# Nanobody variants against a DnaB-like N-terminal domain protein

Target sequence: MSDSGPNRVEQAILGALLMDNRRYPVIEQIITPDHFASRPHRKLYEMIAQCIENGRLADPVTLWRELTSTGILDEYGGPKYMAELIKALPACTPS

Starting nanobody (VHH) sequence: QLQLVESGGGLVQPGGSLRLSCEASGFTFSSYADYWYRQAPGKQRELVAFINNGGLIFYADSVKGRFTISRDNAKNTVYLQMNSLRPEDTAIYYCAKKEPSGSTSETYWGKGTPVTVSS

Folding the sequences together gives this model.
Amino acid sequence: MSDSGPNRVEQAILGALLMDNRRYPVIEQIITPDHFASRPHRKLYEMIAQCIENGRLADPVTLWRELTSTGILDEYGGPKYMAELIKALPACTPS
Amino acid sequence: QLQLVESGGGLVQPGGSLRLSCEASGFTFSSYADYWYRQAPGKQRELVAFINNGGLIFYADSVKGRFTISRDNAKNTVYLQMNSLRPEDTAIYYCAKKEPSGSTSETYWGKGTPVTVSS
């Protein structure tokens, strides 16, 4: 999964954002890109943030082409890795 | 030069309403997300509302149903309509814009407009 072992916190943050962009303003208050130890996770976060801040929906469909062309997620299997991020979310996410 | 100027604050009784305005100059309004924050005496600044140019909107739980954020691009102005005001809404209210820029982001803050909710 990750090159430095499971980083479930980083995966949960990215999965939550991909599932619901409304979480971005709250997450932004406590997280900077430097929080991510994984460089591909950091770059994905930056891409999601720019998308939302420019008024676009950021999800696996809307990000697919850019992720394919930039290769940001190549070491994690390419853009399909976003499905893994969403599946990694805990079952109890209602808060 | 990039400037944000809030207005519309003041003293109001509980249950009252105020409309805050944030007028921007020097920004391309359609390219930015807009934020309203507030800071009560002795507390940290907290996010109140968010809107982006795609229409995504967020409100803090404490203000949902009472506050409404909106934009008027022709006037380069962002509004916060505050209804059913409570004493705990007393704070200095700030608007902010964040310019997305790779690994460095700049947040532009207004000067703040004080809101006091009391009898």

The target was a DNA helicase DnaB-like N-terminal domain-containing protein from Acetobacteraceae. The site comprised helical residues between N21 and Q29 and between E46 and N54, plus the loop residue G55. It offered a nonpolar patch at P25 and V26 and acidic side chains at E28 and E53. Numbering is sequential along each chain and follows no antibody scheme. All structures and binding outcomes here were computed, and none was measured.

In the starting binder, framework residue L47 and CDR2 residues F50 and F58 gathered around target P25, while N52 and N53 of CDR2 hydrogen-bonded to the target backbone. Y35 of CDR1 and K98 of CDR3 engaged the acidic part of the site.

## Round 1: N52Q+N53T

With N52Q+N53T, the binder was predicted to bind much more loosely than the starting design. In CDR2, N52 had hydrogen-bonded to the backbone of target I52, and N53 to that of target N54 and G55. The variant could not be placed reliably. Backbone hydrogen bonds demand precise geometry, which the longer glutamine or the branched threonine may have spoiled.

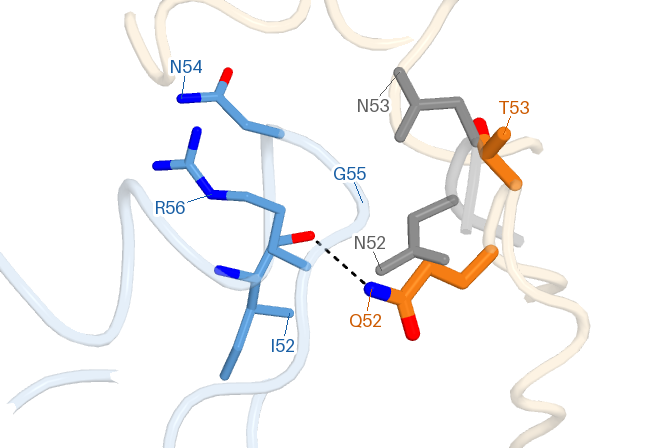
N52Q+N53T is shown near target I52, N54 and G55, with old side chains gray, new ones orange and target residues blue. Each close-up shows one of several predicted models, with close polar atoms joined by dashes; some don't hold up in repeat predictions, and the text doesn't count them.

## Round 2: I57F+K98N

The complex bearing I57F+K98N was modelled as far looser than the starting one. Binder I57, in CDR2, had only grazed target R22, whereas K98 had formed salt bridges with target E28 and E53. No dependable binding geometry emerged. Loss of the positive charge seemed the likelier cause, although the two mutations were not separated.

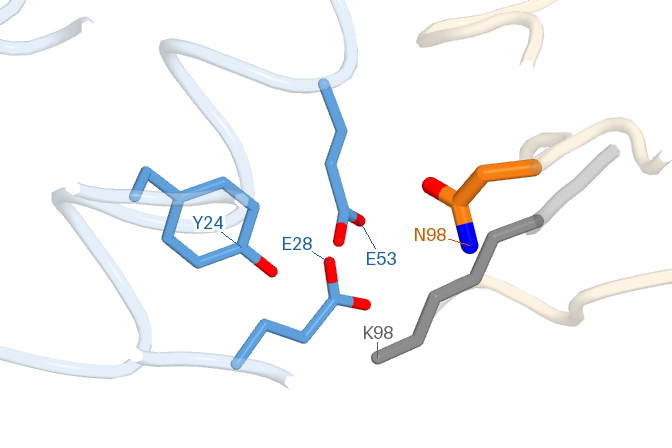
K98N is shown with target Y24, E28 and E53, with the variant laid onto the earlier pose.

## Round 3: K98I+S103T

The K98I+S103T variant was predicted to bind much less tightly than the starting design. Both mutations lay in CDR3, where S103 had made no lasting target contact, and the variant's placement was uncertain. Isoleucine cannot pair with target E28 and E53 as lysine did, which again suggested a need for the charge.

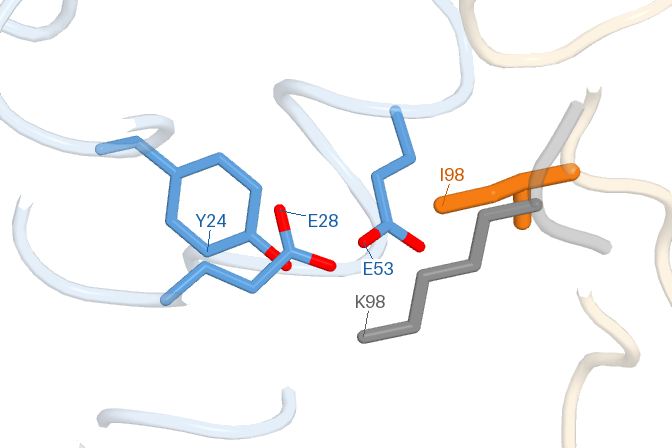
K98I is superimposed on the earlier pose beside target Y24, E28 and E53.

## Round 4: A33L+Y35R

With A33L+Y35R in CDR1, the complex was expected to be less stable than the starting one. Binder Y35 had rested against target E28 and hydrogen-bonded to it, while A33 had brushed target E53. Arginine could in principle pair with either acid, but no reliable arrangement was found. Losing the aromatic ring or crowding from leucine may have been responsible.

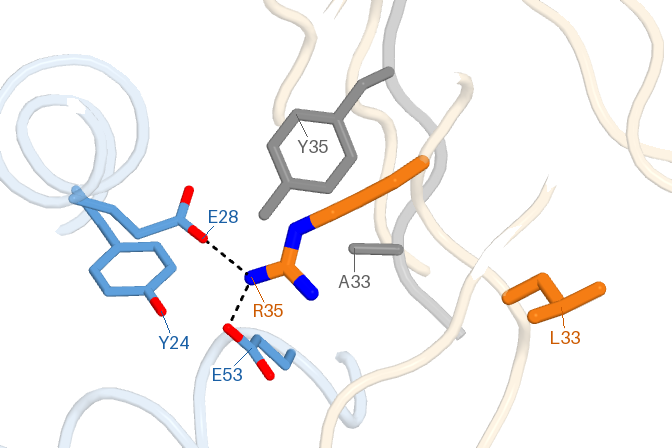
A33L+Y35R is shown with target Y24, E28 and E53.

## Round 5: L56Y+S103R

Under L56Y+S103R, the computed interface became much weaker, leaving the starting sequence as the best design so far. L56 of CDR2 had lain against target N21 and R22, and the variant's contacts could not be assigned. Tyrosine may have been too bulky there, though an effect of the new CDR3 arginine could not be excluded.

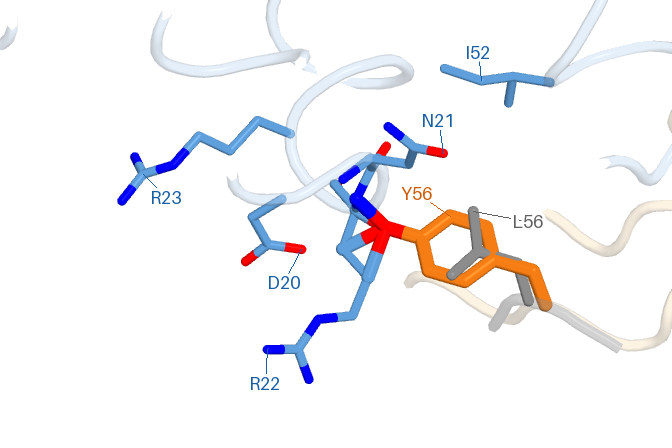
L56Y is shown near target D20, N21, R22 and R23.

## Round 6: F58Y+P100R

Once F58Y+P100R was made, the binder was predicted to grip the target more tightly than the starting design, and both mutations were carried forward. Y58 kept the phenylalanine's contacts with target P25 and V26.

In CDR3, P100 had rested on target E53 and N54. R100 instead lay along target A49 and Q50 and formed both a salt bridge and a backbone hydrogen bond with target E53. Binder G102 also gained a backbone hydrogen bond to target Q50. These changes suggested a benefit from the long, flexible side chain at position 100, but neither mutation was tested alone.

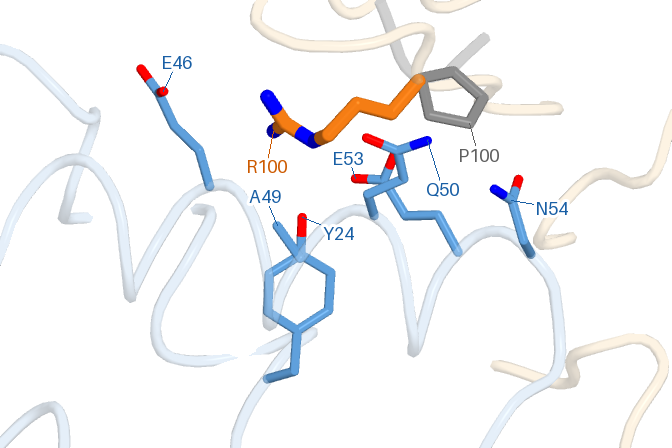
P100R is shown with target A49, Q50, E53 and N54.

## Round 7: K98M+R100Y

With K98M+R100Y, predicted binding was far looser than for the best design so far. The pair removed both CDR3 charges that had engaged target E28 and E53, and the binder took up no well-defined position. Methionine approximates lysine's shape, so shape alone was perhaps insufficient at position 98. The rigid tyrosine may also have fitted poorly against target A49 and Q50.

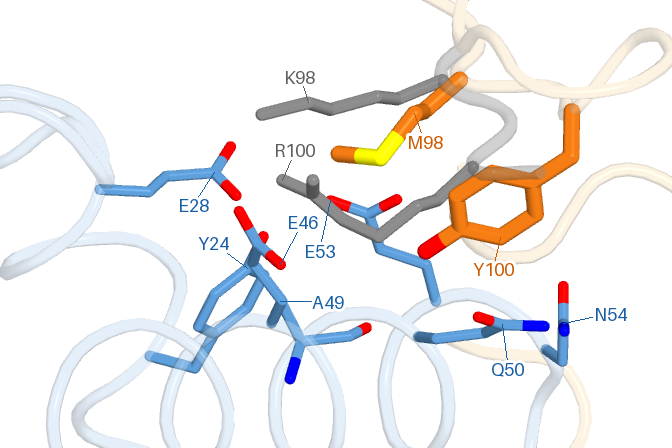
K98M+R100Y is laid onto the earlier pose near target E28, A49, Q50 and E53.

## Round 8: F50W+R100Q

The complex carrying F50W+R100Q was modelled as looser than with the best design so far. In CDR2, W50 retained the contact with target P25 and also reached target I52. Q100, however, gave up arginine's contacts with target A49, Q50 and E53 and merely skimmed target N54. Binder Y35 lost its packing against target E28, and G102 lost its hydrogen bond. These losses apparently outweighed anything the larger ring added.

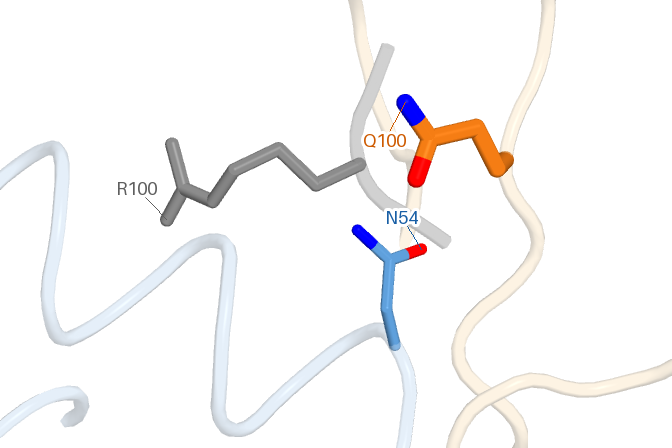
R100Q is shown beside target N54, with the old binder laid onto the new pose.

## Round 9: N52S+G54H

The N52S+G54H variant was predicted to bind much less tightly than the best design so far. In CDR2, S52 lost both the hydrogen bond to the target I52 backbone and the contact with target G55. H54 lay against target R56 and L57, where glycine had only grazed target G55, and the binder's G102 hydrogen bond disappeared. Serine was probably too short to replace asparagine, and the histidine contacts did not appear to compensate.

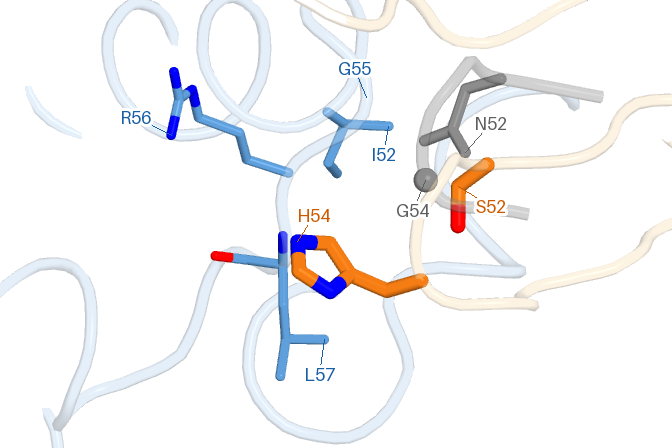
N52S+G54H is shown with target I52, G55, R56 and L57.

## Round 10: N52T+K98R

With N52T+K98R, the complex was expected to be far less stable than with the best design so far. R98 preserved the salt bridges to target E28 and E53, but T52 lost the hydrogen bond and made only glancing contact with target I52 and G55. Hydrogen bonds from binder Y35 and G102 were also lost. Since the charge survived, the threonine seemed the more damaging mutation.

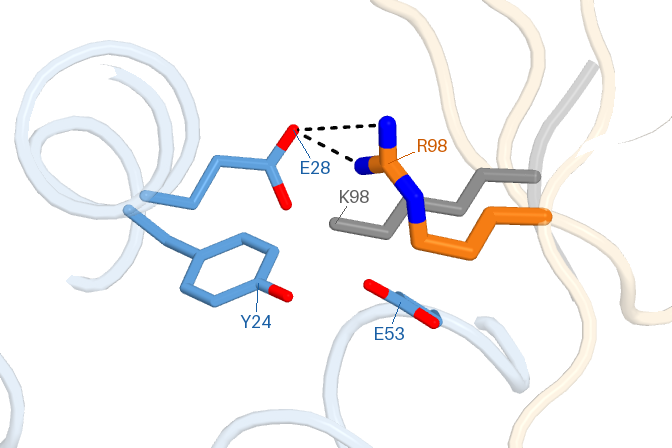
K98R is shown with target Y24, E28 and E53.

## Round 11: N53S+K98R

Under N53S+K98R, the computed interface was about as strong as that of the best design so far, which was retained. Binder N53 had by now only brushed target G55, whereas S53 hydrogen-bonded to the backbone of target N54. R98 again bridged target E28 and E53, and the G102 hydrogen bond was lost. Arginine therefore seemed tolerable in this setting, which pointed to N52T as the main liability in round 10.

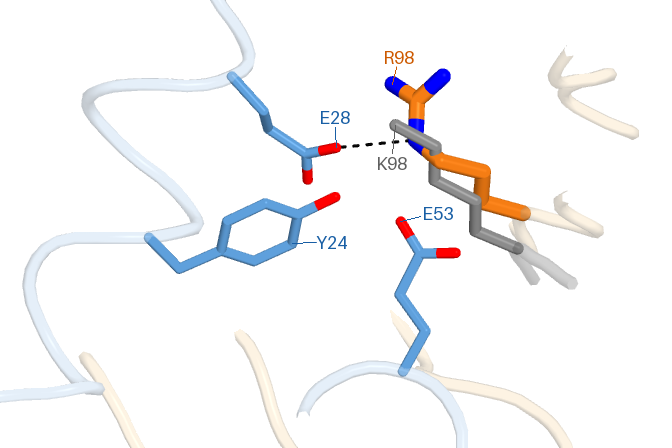
K98R is drawn beside target Y24, E28 and E53.

## Round 12: L56Y+R100A

Once L56Y+R100A was made, the predicted grip was much looser than that of the best design so far. The variant gave no trustworthy contacts. Alanine lacks the reach and charge with which arginine had engaged target A49, Q50 and E53, while tyrosine again replaced the leucine beside target N21 and R22. Either mutation could have caused the decline.

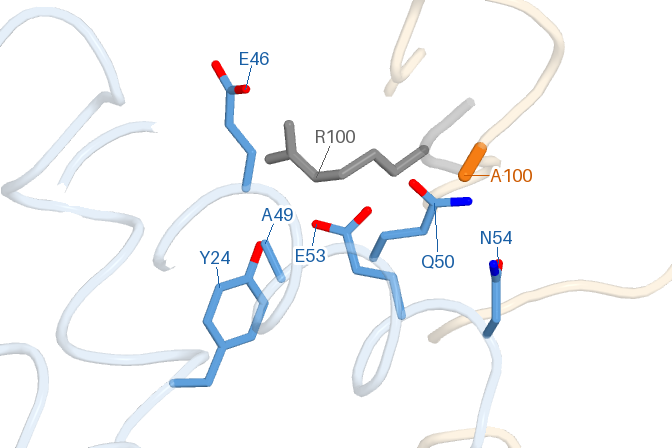
R100A is superimposed on the earlier pose near target A49, Q50 and E53.

## Round 13: Y32K+R100M

With Y32K+R100M, the binder was predicted to bind more tightly than the best design so far, and both mutations were carried forward. M100 lost arginine's salt bridge and backbone hydrogen bond but lay against target A49, Q50 and E53. In CDR1, Y32 had lightly contacted target E53, and K32 lightly contacted target E53 and N54. Binder Y35 moved its hydrogen bond and packing from target E28 to E53, and the G102 hydrogen bond was lost.

Position 100 thus appeared able to work through a long side chain's nonpolar surface, without a charge. K32 may have supplied positive charge near target E53 instead, but the two contributions were not isolated.

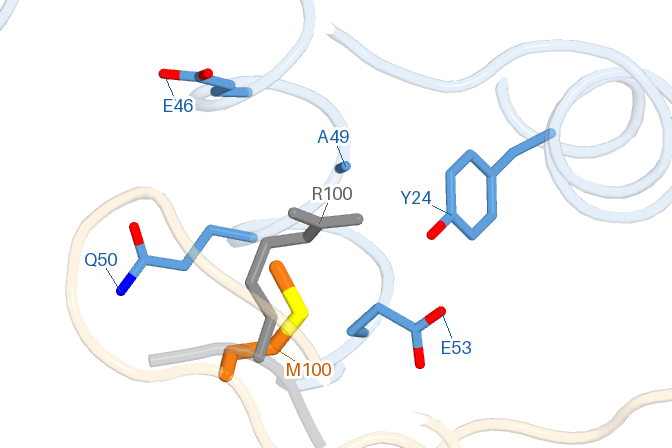
R100M is shown with target A49, Q50 and E53.

## Round 14: S31N+K32I

The complex bearing S31N+K32I was modelled as looser than with the best design so far. Both CDR1 positions stayed at the rim: N31 grazed target E53 and N54 as serine had, and I32 grazed only target E53. These small contact changes did not explain the result, although losing a positive charge near the acid may have mattered.

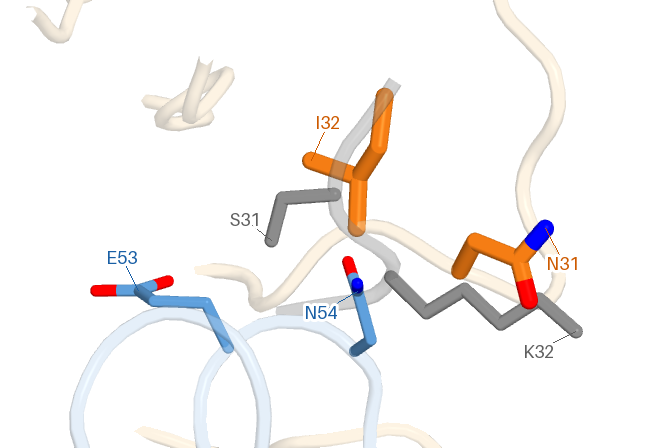
S31N+K32I is shown with target E53 and N54, with the old binder laid onto the new pose.

## Round 15: G54S+K98A

The G54S+K98A variant was predicted to bind far less tightly than the best design so far. G54 of CDR2 had scarcely met target G55, whereas K98 had lain against target E28 and E53, forming a salt bridge with the former. The variant could not be positioned reliably, like every other with a neutral residue at 98. This again implicated the charge, though replacing the flexible glycine may have contributed.

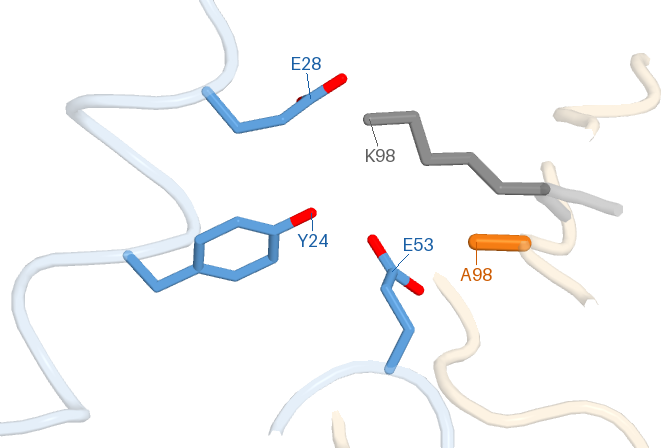
K98A is laid onto the earlier pose beside target Y24, E28 and E53.

## Round 16: K32Y+K98R

With K32Y+K98R, the complex was expected to be less stable than with the best design so far, and neither mutation was kept. R98 maintained lysine's contacts and added a salt bridge to target E53, while the restored Y32 only brushed that residue. The contacts offered no clear explanation. Together with round 14, the result suggested a preference for lysine at position 32, although K98R may also have carried a cost here.

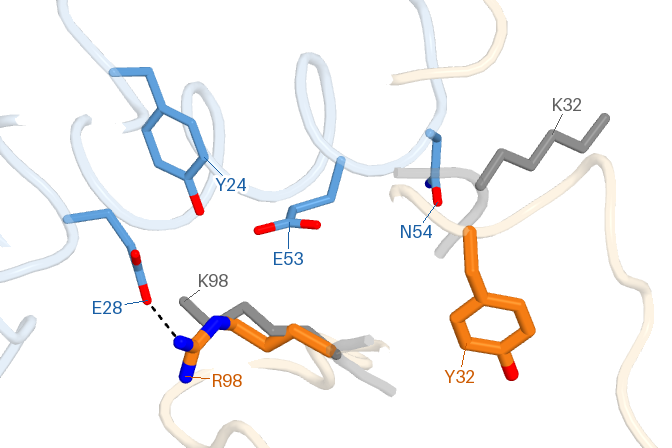
K32Y+K98R is shown with target E28, E53 and N54.

## Final design and target preferences

The best design overall came from round 13 and carried Y32K+F58Y+P100M relative to the start. It was predicted to bind far better than the starting design, with moderate confidence in the modelled interface.

Final sequence: QLQLVESGGGLVQPGGSLRLSCEASGFTFSSKADYWYRQAPGKQRELVAFINNGGLIYYADSVKGRFTISRDNAKNTVYLQMNSLRPEDTAIYYCAKKEMSGSTSETYWGKGTPVTVSS

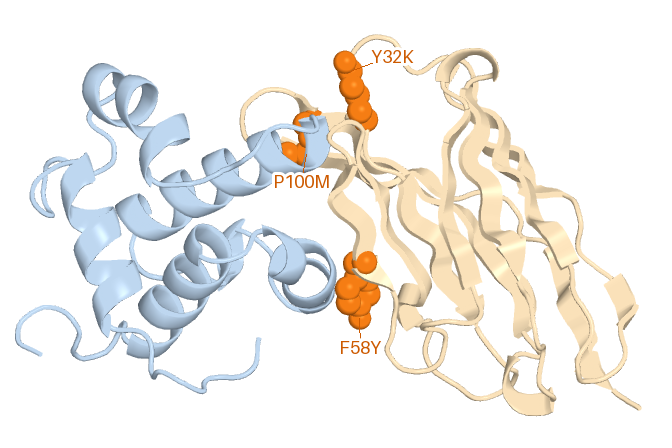
The whole final complex is shown with the target pale blue, the binder pale orange and the side chains of Y32K+F58Y+P100M as orange spheres.

The predictions favored a binder that surrounded target E28 and E53. This called for a positive side chain at position 98, with lysine preferred and arginine sometimes tolerated, and for methionine or arginine at 100 to lie along target A49 and Q50. Binder Y35 and the A33 backbone hydrogen-bonded to target E53, and a nearby lysine at 32 may have helped.

The favored design also used asparagine at 52 to reach the target I52 backbone, and covered the patch around target P25 with the nonpolar or aromatic L47, F50 and Y58. Binder L56 lay against target N21 and R22, and framework Y37 hydrogen-bonded to target Q29.

The predictions argued most strongly against neutralizing position 98, replacing N52 even with similar polar residues, or placing tyrosine at 56. Variants with alanine, glutamine or tyrosine at 100 were also disfavored. Because every round changed two residues, these preferences remained inferences from paired mutations.